The target is a DUF1841 family protein from Betaproteobacteria.

Target sequence: MKEYNPESAPEPESWLELDEQERLLLVERYHRLERIKLPNLTMHALFHTIVENQIASNLEPVVGAVERLMKEGLSRHDAVHAVGSVVAEHLFELLKNKPDDDAATTQARYNAAVERLNATSWRGGQR

Starting minibinder sequence: QRFSRQFRFIIRAVAVVMLRILEEKAEKNELPPEKIEKGRKIVDKLEDALEGGGDQEEVVELLREFIALLQ

Predicted starting complex, target first:
Amino acid sequence: MKEYNPESAPEPESWLELDEQERLLLVERYHRLERIKLPNLTMHALFHTIVENQIASNLEPVVGAVERLMKEGLSRHDAVHAVGSVVAEHLFELLKNKPDDDAATTQARYNAAVERLNATSWRGGQR
Amino acid sequence: QRFSRQFRFIIRAVAVVMLRILEEKAEKNELPPEKIEKGRKIVDKLEDALEGGGDQEEVVELLREFIALLQ
């Protein structure tokens, strides 16, 4: 895989064969070449990449959320960003709190947050 | 296993960014060499936890150590 376009789901096997650094570089390259102005390109690309990893690995709540958000009117790129905001929030909460939750409880909380996404409220908060 | 599959994928991607941050800090002389080396050891421990059966709490604490190192 030599190029990445967030409007087209990468082929899962091809994406997962890349190393993490190459995935991150592909996502950064897209945002740089499309001249998307970002306060922190690397952090944006990190959460974007994590969502693409989850999709390629068939994490059902994420796959279902991206499909649902697109059906509700978001571009695929915006749907990936919406899930990425949940990833970022989830990670920051783990870092700020001393959770005693096990991995299964942590996963369920993440899945619930992803399932609560909808295009109307995300657009309202994003713009 | 002590991590969800989703958490493993998150942490692998984060480790790449941690290394990139250290390399940028070293190039710009924004962090002393001993802190650069400590940061690299934190990433090594993170990767070991992912491969060797560490748990989520251990990984979160390593991430906190890394963030504190950058302060």

All structures and effects on binding described here are computed rather than measured, and may be mistaken.

The first candidate changes binder Gln56 to Ser, and the calculation strongly disfavors it. Gln56, in the third helix, lies against the target's Thr106 and hydrogen bonds to it, whereas serine makes no lasting contact. Serine is still polar but is probably too short to span the gap. The starting design remains the incumbent.

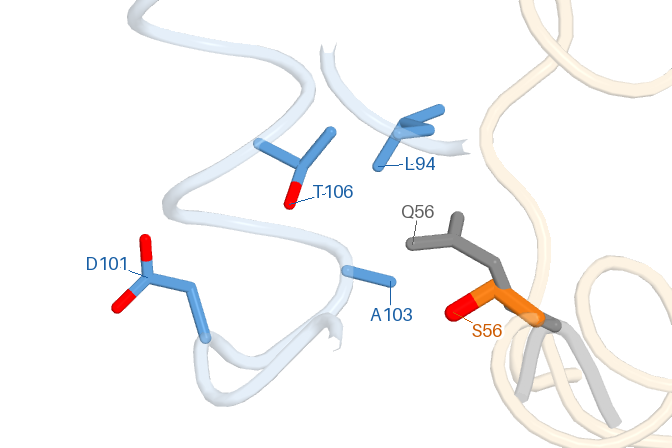
Binder Gln56 to Ser, with the old side chain in gray, the new one in orange, and target Leu94, Asp101, Ala103 and Thr106 in blue. Only one of the repeated predictions is pictured each time, with dashes for its possible hydrogen bonds; the description keeps to bonds found in a majority of the models.

Mutating Arg12 to His in the binder's first helix is disfavored. Arginine only grazes the target's Glu20, while histidine rests against it and forms a hydrogen bond. That closer contact does not explain the result, though giving up a positive charge near an acidic residue may contribute.

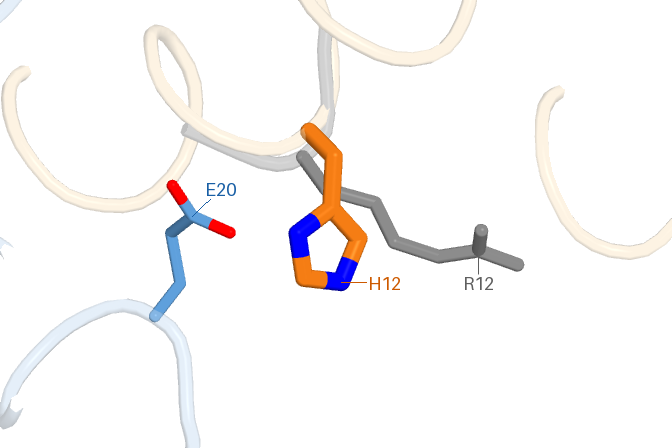
Binder Arg12 to His beside target Glu20.

The next candidate pairs Ser4 to Gln with Arg12 to Val and is strongly disfavored. In the incumbent, Ser4 sits in the opening loop against the target's Gln107, and Arg12 is near target Glu20. The mutant cannot be placed reliably on the target, and the effects of the longer loop side chain and the lost charge cannot be separated.

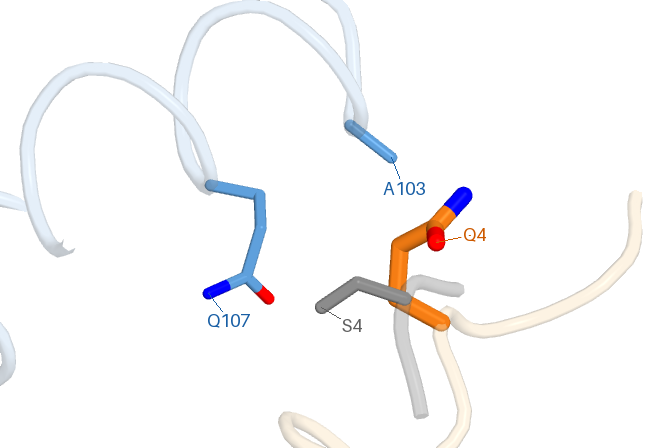
Binder Ser4 to Gln, with target Ala103 and Gln107.

Arg20 to Leu, in the first helix, is heavily disfavored by the calculation. Arginine lies along the target's Leu24 and forms a salt bridge with its Glu28; with leucine, no dependable binding arrangement emerges. Leucine offers a nonpolar surface but lacks the reach and charge, which suggests that the salt bridge helps to position the binder.

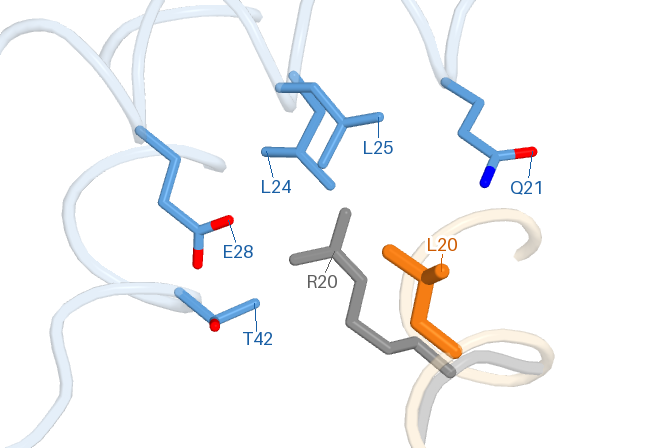
Binder Arg20 to Leu among target Gln21, Leu24, Leu25, Glu28 and Thr42.

With Val14 to Ile, the candidate is disfavored relative to the incumbent. This first-helix residue keeps its contact with the target's Leu46 and now reaches its Leu91, while binder Ile67 loses touch with target Leu95. The extra bulk may shift the fit of the helices, so an added hydrophobic contact need not be a gain.

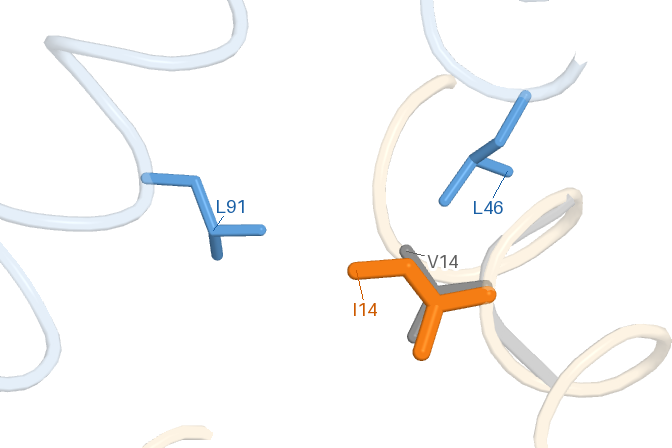
Binder Val14 to Ile, with target Leu46 and Leu91.

Ile10 to Pro and Val16 to Glu, made together in the first helix, are strongly disfavored. Ile10 had nestled against the target's Ile50 and Val87, and Val16 against its Glu20 and Gln21; the mutant's placement is uncertain. Proline can break a helix, and the new glutamate could repel target Glu20, so either mutation might be responsible.

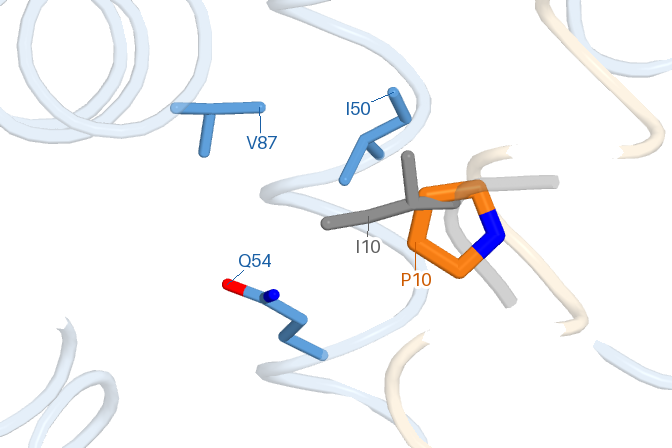
Binder Ile10 to Pro, with target Ile50, Gln54 and Val87.

A candidate carrying Arg2 to Trp and Arg64 to Gln is disfavored by a wide margin. In the binder's opening loop, tryptophan loses arginine's faint contact with target Ala103. In the third helix, Arg64 had rested on target Leu95 and hydrogen bonded to the backbone of target Leu94, Leu95 and Asn97. Glutamine keeps only the bond to Leu95, and binder Ile67 leaves that leucine too. The thinner contact here is a plausible cause, but neither mutation is tested alone.

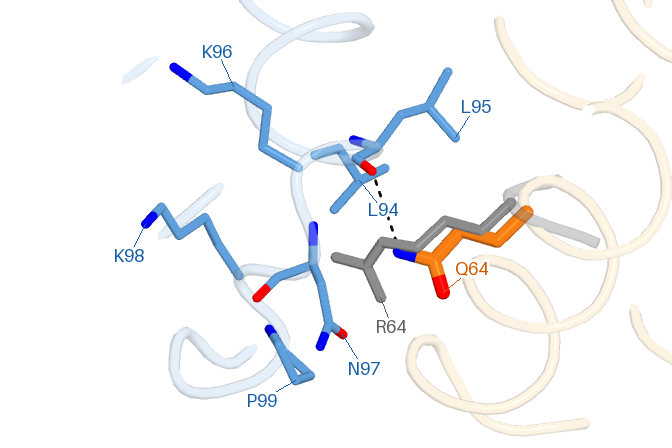
Binder Arg64 to Gln beside the target stretch from Leu94 to Pro99.

Combining Phe3 to Leu with Arg12 to Asn leaves the calculation essentially indifferent. Before and after, binder position 3 just brushes the target's Ala103 and position 12 just brushes its Glu20. The mutations could each be neutral or could cancel out, and the incumbent stays.

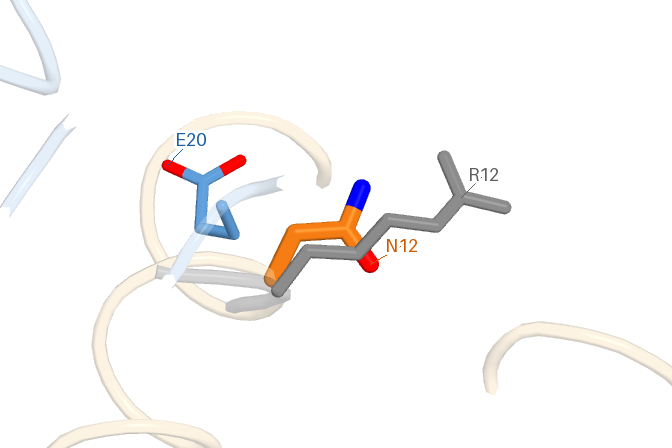
Binder Arg12 to Asn near target Glu20.

Ile10 to Ala together with Leu63 to Ala is strongly disfavored. Ile10 had covered the target's Ile50 and Val87, while Leu63, in the third helix, had met its Leu95. The mutant has no well-defined position on the target, probably because trimming both side chains removes too much hydrophobic surface.

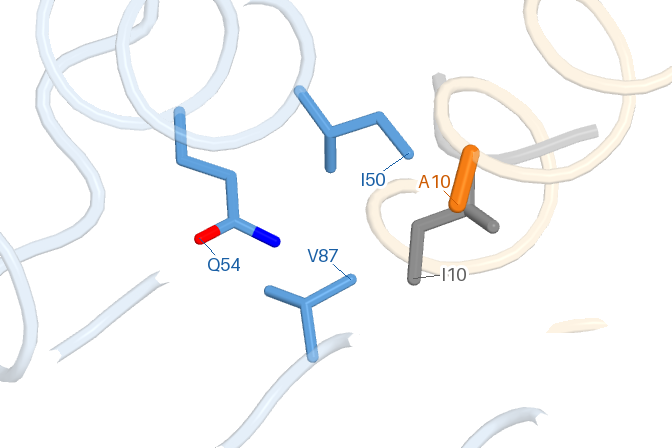
Binder Ile10 to Ala, with target Ile50, Gln54 and Val87.

When Phe7 to Tyr accompanies Arg64 to Asn, the calculation heavily disfavors the result. The incumbent sets Phe7, from its first helix, against target Leu94, whose backbone also accepts a hydrogen bond from binder Arg64. Both mutations thus alter the same patch, but the new complex is too uncertain to show which matters.

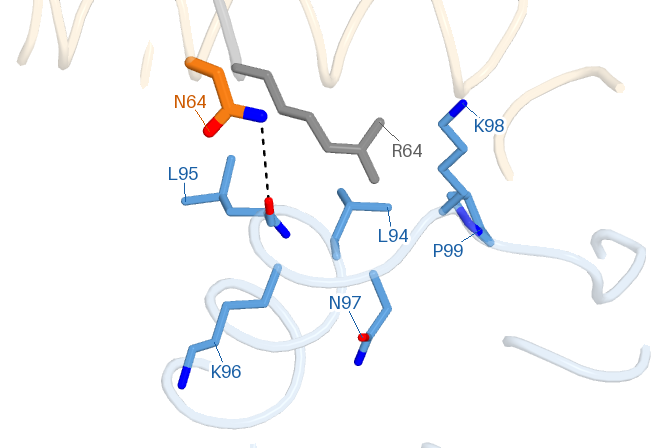
Binder Arg64 to Asn, with target Leu94 through Pro99.

The first-helix pair Gln6 to Met and Arg20 to Ile is strongly disfavored. Gln6 had lain against the target's Gln107 and Tyr110, and Arg20 had paired with its Glu28; no trustworthy arrangement replaces these contacts. The earlier leucine at position 20 suggests that losing arginine could be enough, leaving the effect of methionine unknown.

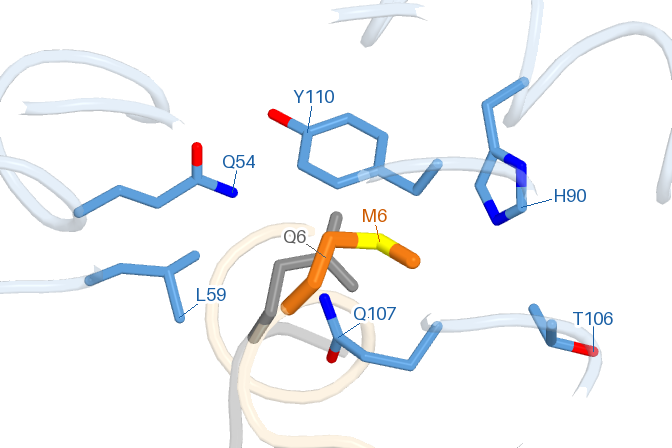
Binder Gln6 to Met among target Gln54, Leu59, His90, Thr106, Gln107 and Tyr110.

Changing Phe3 to Tyr is disfavored. Either ring makes only glancing contact with the target's Ala103, and the added hydroxyl gains no partner on the target. Elsewhere, binder Ile67 comes away from target Leu95, but the contacts offer no clear explanation.

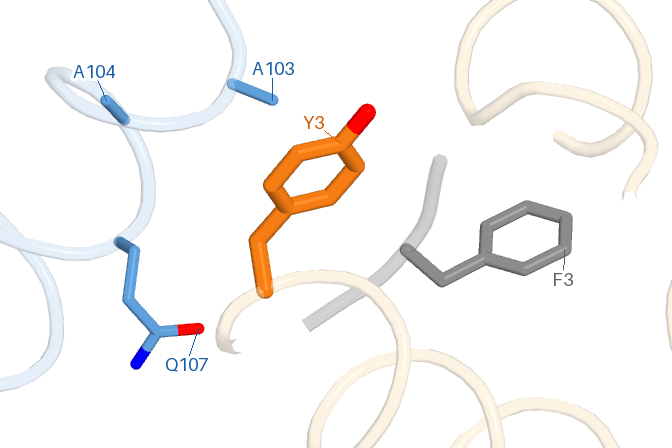
Binder Phe3 to Tyr, with the old binder laid onto the new pose, near target Ala103, Ala104 and Gln107.

For Arg64 to Tyr, the calculation favors the incumbent over the candidate. Tyrosine still rests on the target's Leu95 and bonds to its backbone, but the bonds to target Leu94 and Asn97 disappear. Binder Arg5 gains a contact with target Leu59, while binder Ile67 loses its own with target Leu95. In this setting, a rigid ring probably serves that stretch of backbone less well than arginine's flexible, branched hydrogen bond donor.

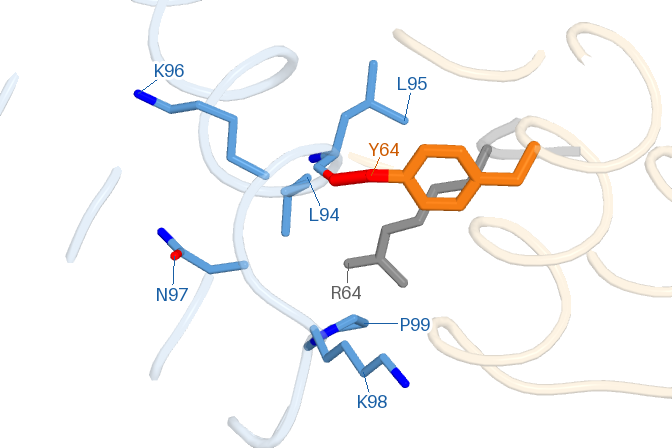
Binder Arg64 to Tyr alongside target Leu94 through Pro99.

Phe3 to Leu on its own is favored and becomes the new incumbent. Leucine skims the target's Ala103 just as phenylalanine did, so the contacts do not explain the gain. Binder Ile67 again parts from target Leu95, which shows that this loss need not sink a candidate. Since Leu3 brought no net benefit alongside Arg12 to Asn, that asparagine probably carried a cost.

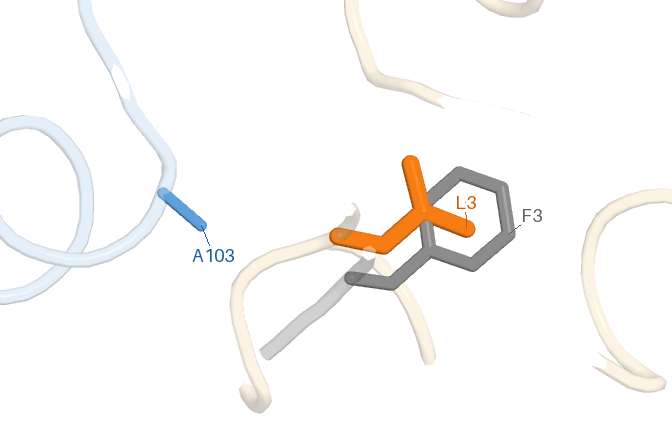
Binder Phe3 to Leu near target Ala103.

Adding Phe7 to Gln and Ala13 to Met gives a candidate that the calculation favors. Ala13, in the first helix, touched only the target's Ile50, whereas methionine also reaches its Glu20, Leu46 and Thr49. Binder position 7 trades target Leu94 for Thr106. Elsewhere, binder Gln1 meets target Asp101 and Asp102, and binder Ile10 meets target His90. Binder Gln6 and Val14 stop resting on target Gln107 and Leu46, respectively, and binder Gln56 loses its hydrogen bond to target Thr106. Methionine plausibly fills space that alanine left empty, but the credit belongs to the pair, and both join Leu3 in the incumbent.

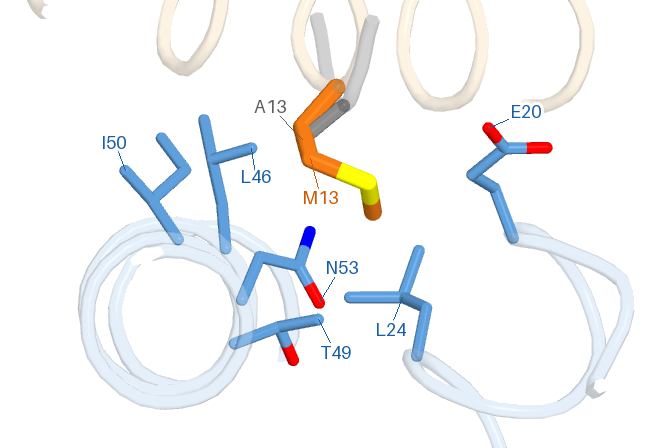
Binder Ala13 to Met among target Glu20, Leu24, Leu46, Thr49, Ile50 and Asn53.

Ile10 to Thr with Arg64 to Asn is favored, and both mutations are carried forward. Ile10 had been touching the target's Ile50, Val87, His90 and Leu91; the smaller threonine keeps Ile50 and Leu91. Arg64, by now bonded only to the backbone of target Leu95, gives way to an asparagine with no persistent contact, and binder Met13 loses target Leu46. These losses do not account for the improvement. Threonine's branched shape may preserve enough of isoleucine's fit, and the reduced role of Arg64 may make it easier to replace than before.

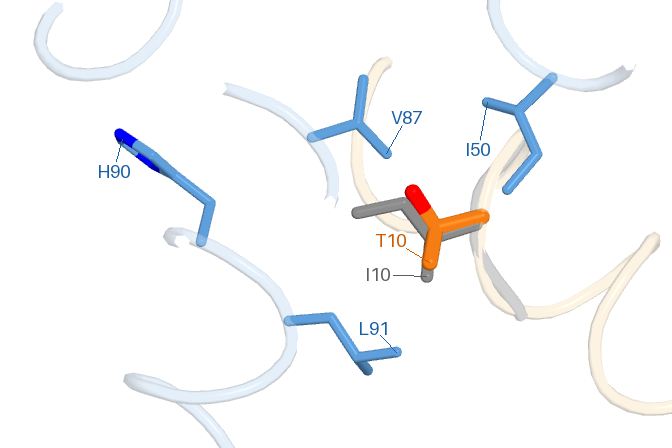
Binder Ile10 to Thr, with target Ile50, Val87, His90 and Leu91.

Against this incumbent, Glu23 to Arg plus Gln56 to Phe is strongly disfavored. Position 23, in the first helix, holds no regular contact with the target in either form. Gln56 had rested on target Pro99 and bonded to the backbone of target Asp101; phenylalanine touches the target's Leu94, Pro99 and Ala103 but cannot make that bond. Binder Gln6 gains target Ser57 and Leu59, and binder Gln7 bonds to the backbone of target Ala103. Meanwhile, binder Gln1 loses target Asp101, and binder Ser4 loses target Ala103 and Thr106. The ring may disturb the fit around the target's loop, although the charge reversal at 23 could also matter.

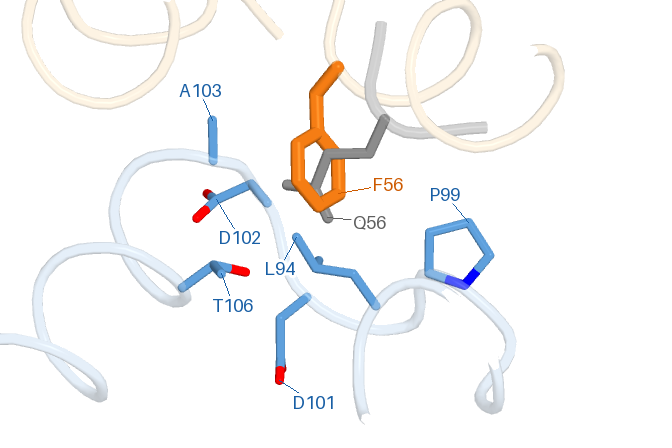
Binder Gln56 to Phe, with target Leu94, Pro99, Asp101, Asp102, Ala103 and Thr106.

Leu62 to Ile, in the third helix, is disfavored by the calculation. Neither side chain stays in contact with the target, yet the interface shifts. Binder Leu3 and Gln56 gain target Leu94, and binder Gln6 gains target Leu59. Binder Ser4 leaves target Thr106 and Gln107, and binder Arg5 loses its bond to the backbone of target Ser57. The effect is presumably indirect, perhaps through the way the binder's helices fit together.

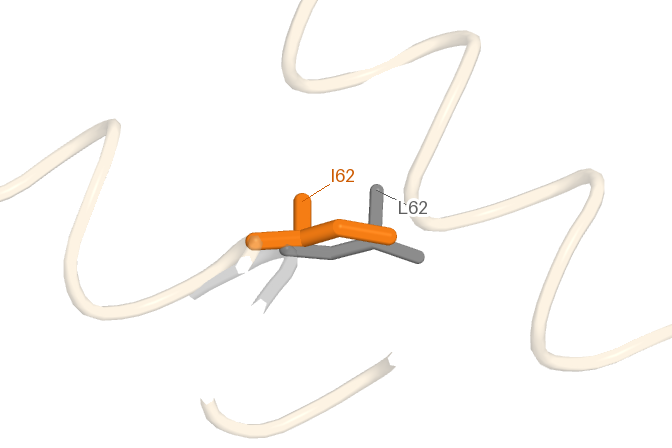
Binder Leu62 to Ile, with no target residue near enough to be drawn.

The best design overall carries Phe3 to Leu, Phe7 to Gln, Ile10 to Thr, Ala13 to Met and Arg64 to Asn. The calculation strongly favors it over the starting design and predicts its interface with confidence.

Final sequence: QRLSRQQRFTIRMVAVVMLRILEEKAEKNELPPEKIEKGRKIVDKLEDALEGGGDQEEVVELLNEFIALLQ

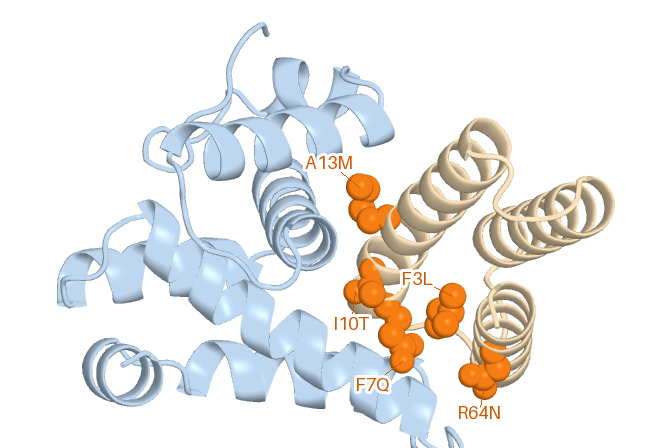
The whole final complex, with the target in pale blue, the binder in pale orange, and side chains that differ from the start as orange spheres.

Against this target, the predictions favor a binder whose first helix carries most of the interface. At its center, Thr10, Met13 and Val17 cover the target's hydrophobic Leu46, Ile50 and Leu91, flanked by binder Phe9 and Val16. A branched side chain at 10, a long nonpolar one at 13 and glutamine at 7 fit the favored designs, though each was changed only as part of a pair. Valine is preferred to isoleucine at 14. Arginine is preferred at both 12 and 20, where it ends up forming salt bridges with the target's Glu20 and Glu28, respectively.

Around that helix, the predictions favor leucine over an aromatic ring at binder position 3, and a polar side chain with glutamine's reach at 56. Binder Ser4 stays against target Ala103, Thr106 and Gln107, while binder Val60 and Leu63 cover target Leu94 and Leu95. Arginine at 64 appears useful in the starting design but is dispensable in the final one. The clearest things to avoid are replacing Arg20 with a nonpolar residue and shortening Gln56 to serine. Combinations that put proline in the first helix or cut positions 10 and 63 to alanine also fare poorly, and even a conservative mutation away from the interface can weaken predicted binding.